The target is the MSMEG_0570 family nitrogen starvation response protein from Halomonas.

Target sequence: MPAIHFHVRWPDGSEDQCYSPSTVLKEYFQVGERLSVDAFVERADIALEAASQRVEQKFGFFCSSAMDQSTAIKAKAQQFGNNPQDMVEIIRID

Starting minibinder sequence: SSLAKAEAVARRIINFLVEEGPEAFMKNMDKHRAAIRKNMSPAQAKRIIKILRDAADDEDMNSYMAEKGDDFRSGMMSAFRKIIAAQ

Predicted complex (target, then binder):
């Protein structure tokens, strides 16, 4: 089974495969949803924290890759500044 | 607390696999099997095996293992399979 990802399209048309350690991520995004860059960063941070907490609750270990993914999202988001018209689209969750 | 003790043991096995890796776990397989036989009732052993089997099939666990890479995933699945088969 491949790792769980949410696939997004950034305002410049670039696409990223963002890792999640848990299917609980699906409770935080819908395919086709569009968010401002700031809203996407905030919700992704919340969703990835929830995914990490789910793994800890179920198995008793901490998954640091969720934090790494949230950090990567924040780093990419800096390229777009604070323009509220820049939108991120959720393309696929698999 | 007989089922709680079994659940704690299953969590310790999973933590060992994640922290020390499947290779280290496999080198000590006979010790892990013997510890279960010595310290756990048949009901507790069944509970441990159910938890490990459920973890091996779990979508979240499989996402974690896949992200760590093919060698890690393969080693983890081999370790799960062998400890499950021992019971």
């Amino acid at each position: 089974m491949p790792a769980i990802h949410f696939h997004v399209r950034w305002p410049d048309g670039s696409e990223d495969q963002c890792y999640s350690p848990s299917t609980v991520l699906k409770e935080y995004f819908q395919v086709g949803e569009r968010l401002s860059v700031d809203a996407f960063v905030e919700r992704a941070d919340i969703a990835l924290e929830a995914a990490s907490q789910r793994v800890e609750q179920k198995f008793g270990f901490f998954c640091s890759s969720a934090m790494d993914q949230s950090t990567a999202i924040k780093a990419k988001a800096q390229q777009f500044g604070n323009n509220p018209q820049d939108m991120v689209e959720i393309i696929r969750i698999d | 607390s007989s089922l709680a003790k079994a659940e704690a043991v299953a969590r310790r096995i999973i933590n060992f696999l994640v922290e020390e890796g499947p290779e280290a776990f496999m080198k000590n397989m006979d010790k892990h099997r013997a510890a279960i036989r010595k310290n756990m009732s048949p009901a507790q052993a069944k509970r441990i095996i159910k938890i490990l089997r459920d973890a091996a099939d779990d979508e979240d666990m499989n996402s974690y293992m896949a992200e760590k890479g093919d060698d890690f995933r393969s080693g983890m699945m081999s370790a799960f399979r062998k400890i499950i088969a021992a019971q």

All structures and binding outcomes here come from computed models of the complex, and none is measured.

## Candidate 1: Y64W

Q: The binder's Y64, in helix 4, rests against the target's F61 and C63. What does Y64W do?

A: The modelled interaction stays about the same, and the starting design remains the running best. W64 touches the same two residues, suggesting that either ring suits this spot. Elsewhere, binder R11 trades its hydrogen bond to target Q57 for contact with F59, and binder I14 loses target F61.

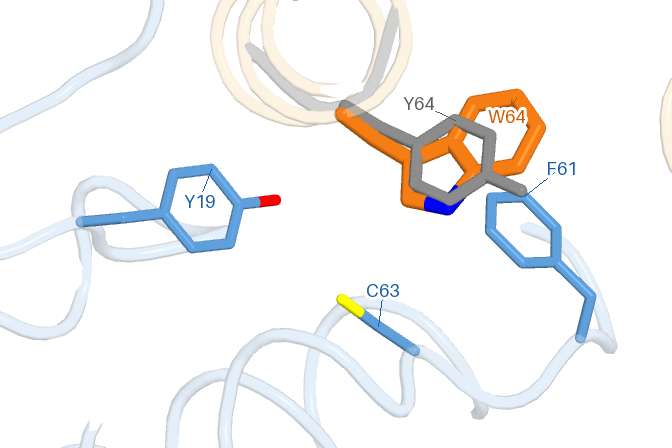
Y64W beside target Y19, F61 and C63, with the old side chain gray, the new one orange and target residues blue. Dashes in these pictures mark polar contacts in a single prediction; a bond that most other predictions lack is treated as absent in the text.

## Candidate 2: A55P

Q: In helix 3, the binder's A55 touches target F59. How does A55P fare?

A: The modelled interaction gets much weaker, and the binder has no reliable placement. Proline lacks the backbone NH that a helix uses for hydrogen bonding, so it probably distorts helix 3.

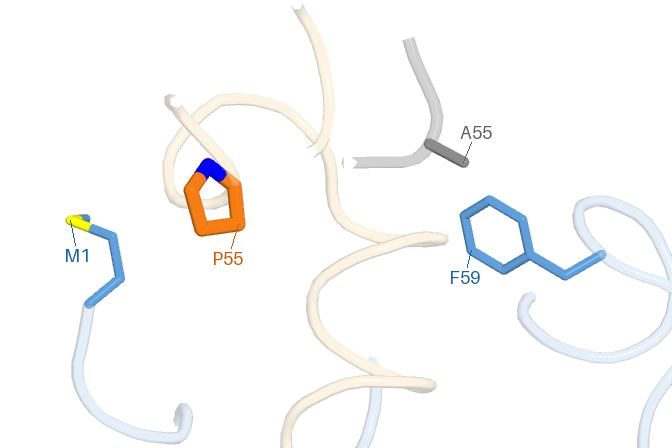
A55P laid onto the earlier pose, near target M1 and F59.

## Candidate 3: I14D

Q: The binder's I14, in helix 1, lies against target F59 and F61. What follows from I14D?

A: A far weaker modelled interaction follows, with no trustworthy pose. The likely cause is the cost of stripping water from a charged carboxylate to set it against two nonpolar rings.

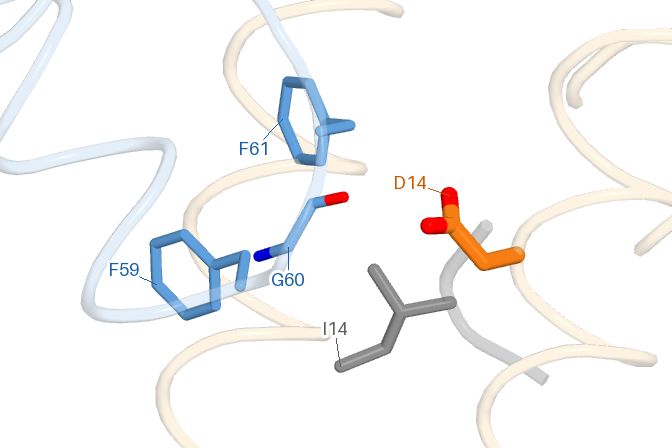
I14D overlaid on the earlier pose, with target F59, G60 and F61.

## Candidate 4: E67H

Q: Binder E67, in helix 4, contacts Y19 on a target strand. What is the effect of E67H?

A: The modelled interaction gets stronger, and E67H joins the running best. H67 still contacts Y19, while binder E59 gains a contact with target M1. Histidine's flat, polar ring may be a better partner for tyrosine than a flexible carboxylate side chain is.

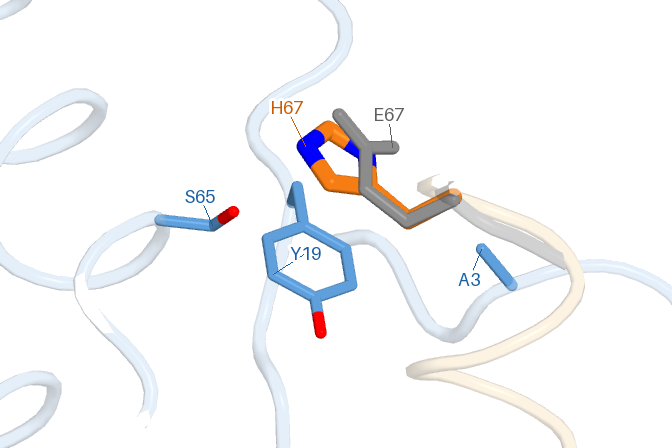
E67H with target A3, Y19 and S65.

## Candidate 5: A55M and S63W

Q: Binder A55 touches target F59. Binder S63, in helix 4, nestles against target A3 and I4 and hydrogen-bonds to the backbone of I4 and S20. What do A55M and S63W do together?

A: They make the modelled interaction much weaker than the running best's, leaving the pose uncertain. Both add bulk, and tryptophan removes serine's hydroxyl. Crowding and lost hydrogen bonds are plausible, but neither mutation can be singled out.

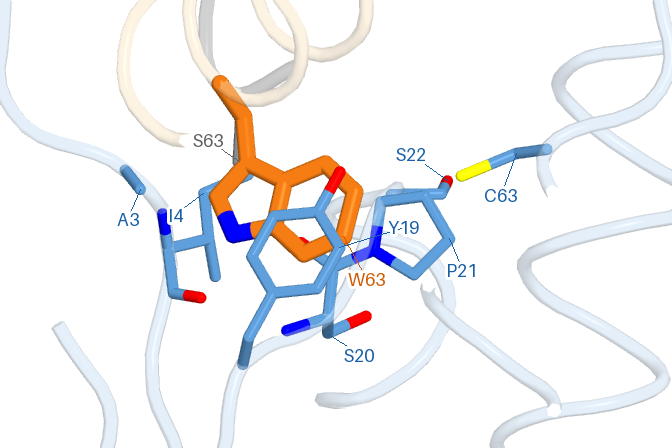
S63W placed on the earlier pose, among target residues including A3, I4 and S20.

## Candidate 6: R11M and D58I

Q: Binder R11, in helix 1, hydrogen-bonds to the backbone of target Q57. The binder's loop residue D58 forms a salt bridge with target K58 and touches F59. What happens with R11M plus D58I?

A: The modelled interaction weakens sharply, and no dependable arrangement emerges. Neither nonpolar replacement can supply the original polar bond, so either or both could be responsible.

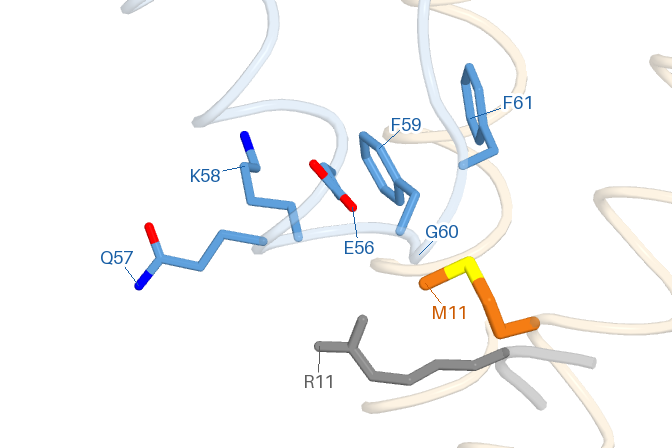
R11M laid onto the earlier pose, beside target E56 through F61.

## Candidate 7: D58N

Q: Binder D58 pairs with target K58 and leans on F59. What comes of D58N, which keeps the shape and removes the charge?

A: The modelled interaction becomes much weaker. N58 still leans on F59, but the salt bridge is gone. This points to the negative charge as the main contribution of this position.

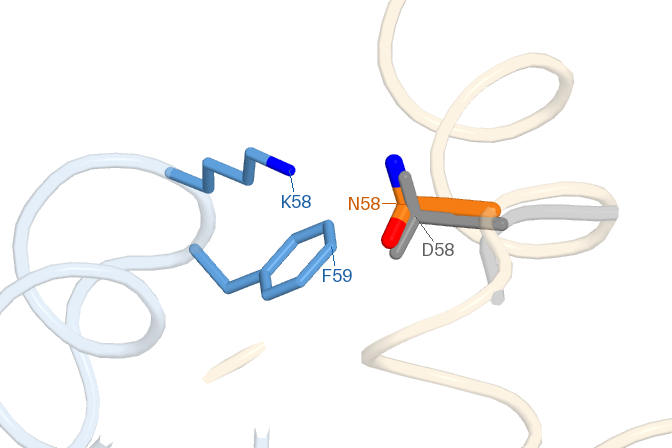
D58N next to target K58 and F59.

## Candidate 8: H67L

Q: H67 in the running best sits against target Y19. How does H67L compare?

A: Its modelled interaction is far weaker, so histidine stays. L67 also touches Y19, and the contacts alone do not explain the drop. Since glutamate and histidine both do better, the site may prefer a polar side chain.

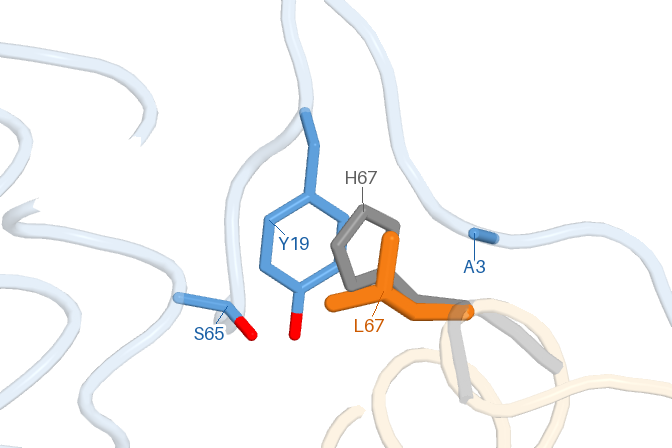
H67L with target A3, Y19 and S65.

## Candidate 9: N15R and R73K

Q: Binder N15, in helix 1, grazes target G60 and F61, while binder R73, in helix 5, just reaches target M1. What do N15R and R73K bring?

A: The pair strengthens the modelled interaction, and both enter the running best alongside E67H. R15 only brushes G60, whereas K73 hydrogen-bonds to the backbone of M1. That bond may explain the gain, though neither mutation is tested alone.

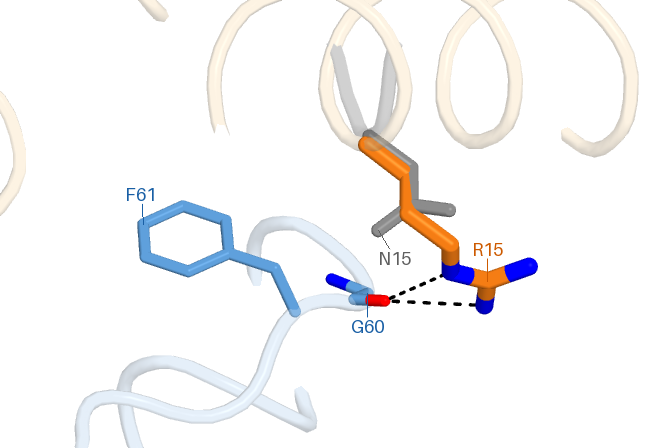
N15R near target G60 and F61.

## Candidate 10: N62Q

Q: In helix 4, binder N62 contacts target M1. Does N62Q change anything?

A: The modelled interaction is essentially unchanged, and the running best keeps N62. Q62 also contacts M1, so there appears to be room for a longer amide but little to gain from it.

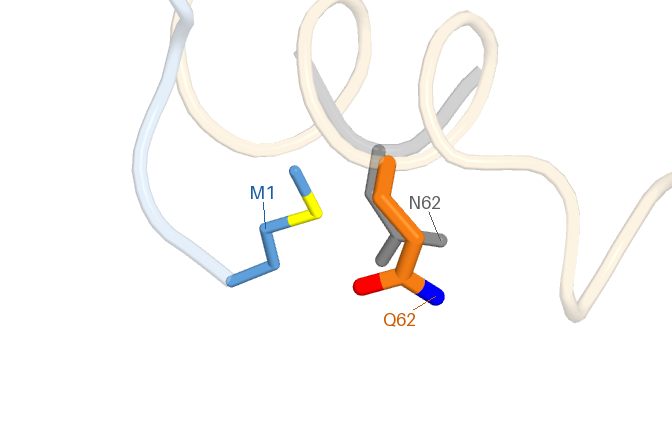
N62Q beside target M1.

## Candidate 11: I14F

Q: Binder I14 meets the rings of target F59 and F61. What results from I14F?

A: The modelled interaction grows stronger, and I14F is carried forward. F14 touches both rings, although binder A55 loses its contact with F59. A broader aromatic surface probably covers this nonpolar patch better, which fits phenylalanine outdoing isoleucine and aspartate falling far behind.

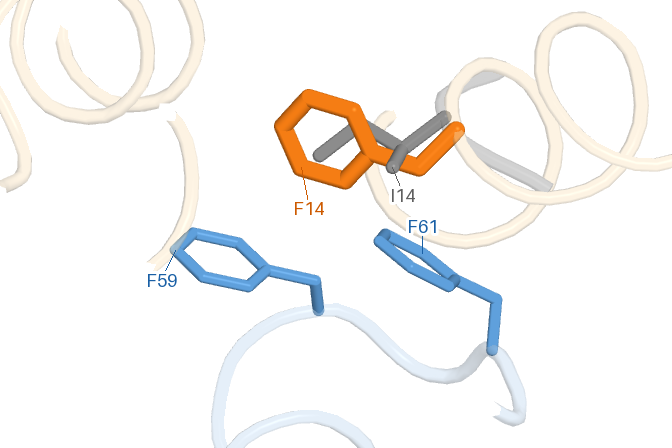
I14F against target F59 and F61.

## Candidate 12: E59R

Q: Binder E59, in helix 4, touches target M1 and T23. What does the charge reversal E59R do?

A: It leaves the modelled interaction much weaker and the binder's position unresolved. E59 has no salt bridge to the target, so the reason is unclear. Arginine may be too long, or be repelled by the target's positive amino terminus.

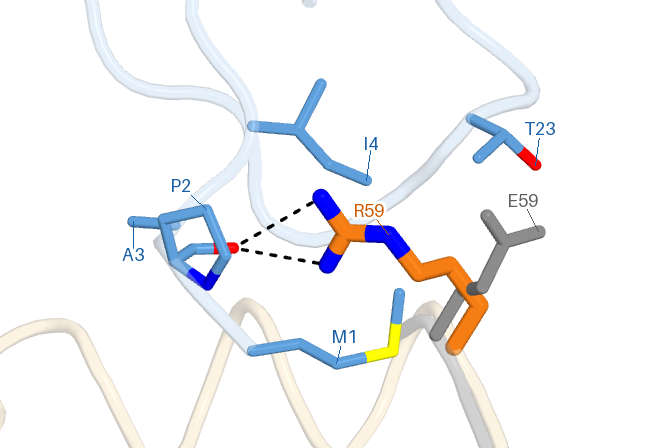
E59R with target M1 through I4 and T23.

## Candidate 13: D57P

Q: Binder D57, in helix 3, makes only glancing contact with target M1. How does D57P turn out?

A: The modelled interaction gets far weaker, with no convincing pose. There is little direct contact to lose, so a backbone effect seems likely: proline could disturb the stretch that positions binder D58 and D60.

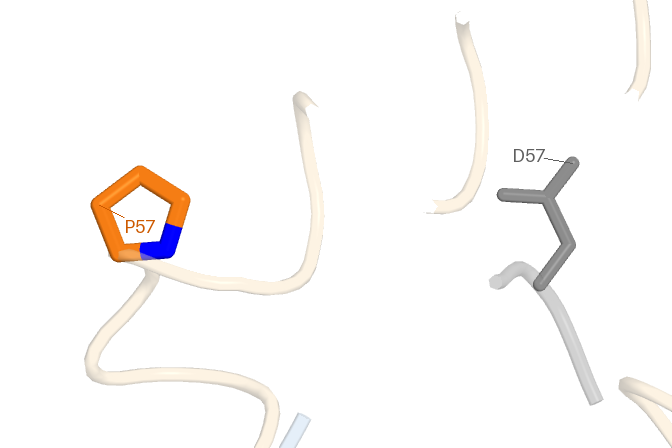
D57P overlaid on the earlier pose, with no target residue close enough to draw.

## Candidate 14: R11M

Q: Binder R11 now hydrogen-bonds to the backbone of target E56 and Q57 and lies along F59. What does R11M do alone?

A: The modelled interaction weakens greatly. M11 has no consistent target contact, and the pose shifts. Binder F14 loses target F59 and F61, and binder V18 loses F61. New packing by binder A55, D58 and Y64, on target F59, K58 and P21 respectively, does not compensate. Arginine's hydrogen bonds seem to hold helix 1 over the aromatic patch.

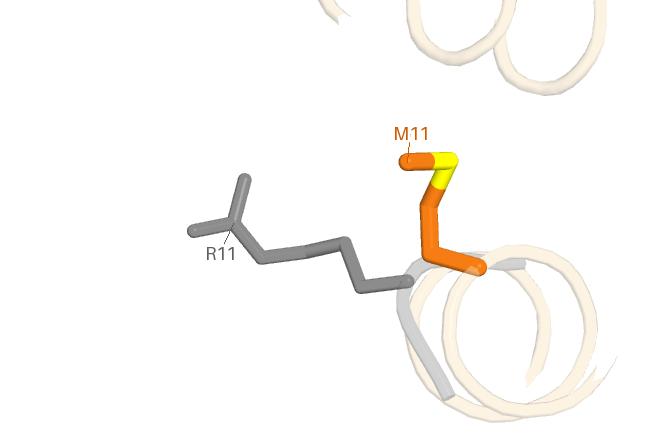
R11M with the old binder laid onto the new pose and no target residue near enough to draw.

## Candidate 15: R11V and S63Y

Q: Binder R11 engages target E56, Q57 and F59, while binder S63 engages target A3, I4 and S20. What follows from R11V with S63Y?

A: The result is a much weaker modelled interaction, without a reliable pose. Valine cannot make arginine's hydrogen bonds, and tyrosine holds its hydroxyl much farther out than serine does. Both links to the target backbone may be lost, but their effects cannot be separated.

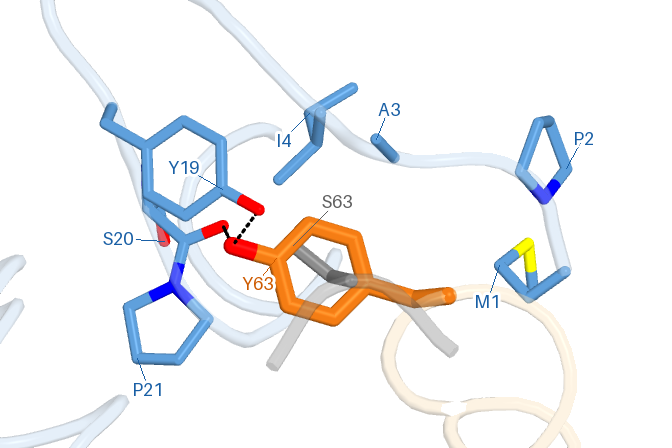
S63Y among target residues including A3, I4, Y19 and S20.

## Candidate 16: D60H

Q: Binder D60, in helix 4, rests on target S22, hydrogen-bonds to it and to the T23 backbone, and forms a salt bridge with K58. How does D60H fare?

A: The modelled interaction becomes far weaker. H60 touches S22 but makes none of those polar bonds. Binder F14 also loses target F61, while binder A55 regains F59. A compact carboxylate can apparently serve several partners here in a way that histidine cannot.

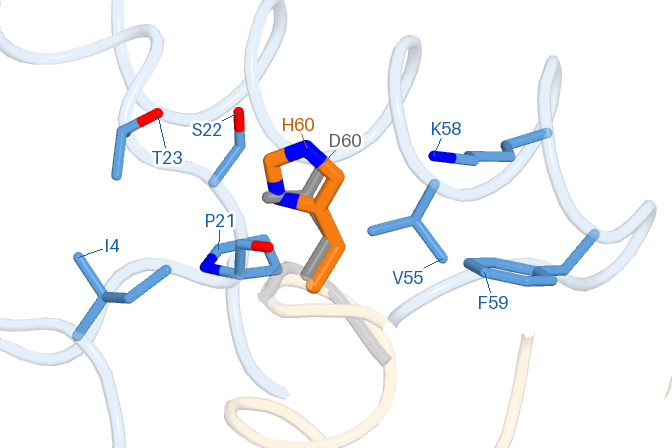
D60H with nearby target residues including S22, T23 and K58.

## Candidate 17: M61V and S63W

Q: Binder M61, in helix 4, presses against target F59 and F61. Binder S63 touches target A3 and I4 and bonds to the I4 and S20 backbone. What do M61V and S63W do?

A: Together they make the modelled interaction much weaker, and the binder cannot be placed with confidence. Valine may be too short to reach the rings, and tryptophan too large for serine's niche. The share of each is unknown.

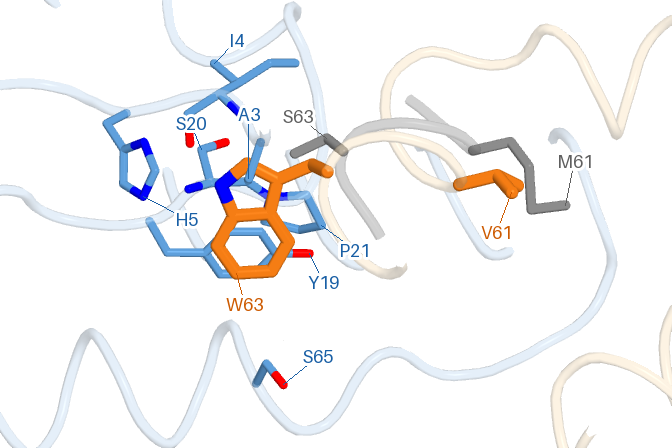
S63W and M61V laid onto the earlier pose, near target residues including A3, I4, Y19 and S20.

## What the predictions favor

The best design overall is candidate 11, which carries I14F, N15R, E67H and R73K. Its modelled interaction is much stronger than the starting design's, and its interface is predicted with confidence.

Final sequence: SSLAKAEAVARRIFRFLVEEGPEAFMKNMDKHRAAIRKNMSPAQAKRIIKILRDAADDEDMNSYMAHKGDDFKSGMMSAFRKIIAAQ

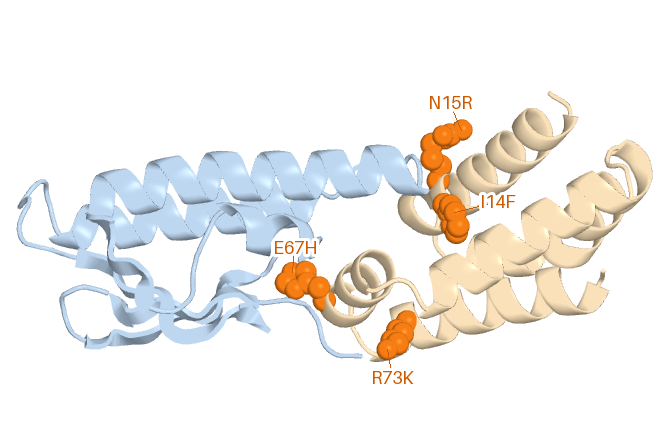
The final complex, with the target pale blue, the binder pale orange and side chains that differ from the start as orange spheres.

The predictions favor nonpolar cover for the target's F59 and F61, supplied by binder F14, V18, M61 and Y64. Phenylalanine is the best residue tried at position 14, and tyrosine and tryptophan do about equally well at 64. In the final model, binder R15 also settles against target G60 and F61, although its benefit is seen only together with K73.

Around this patch, the models favor specific polar groups: arginine at binder position 11 for the backbone of target E56 and Q57, and aspartates at 58 and 60 for target K58, with D60 also bonding to S22 and T23. Histidine is the preferred residue at 67, against target Y19. Binder E59, N62, S63 and A66 line the target's first four residues. The small, hydrogen-bonding S63 looks worth keeping, though its bulky replacements are tested only alongside other mutations.

The predictions argue against aspartate at binder position 14, leucine at 67, arginine at 59, proline at 55 or 57, and giving up the polar bonds of R11, D58 or D60.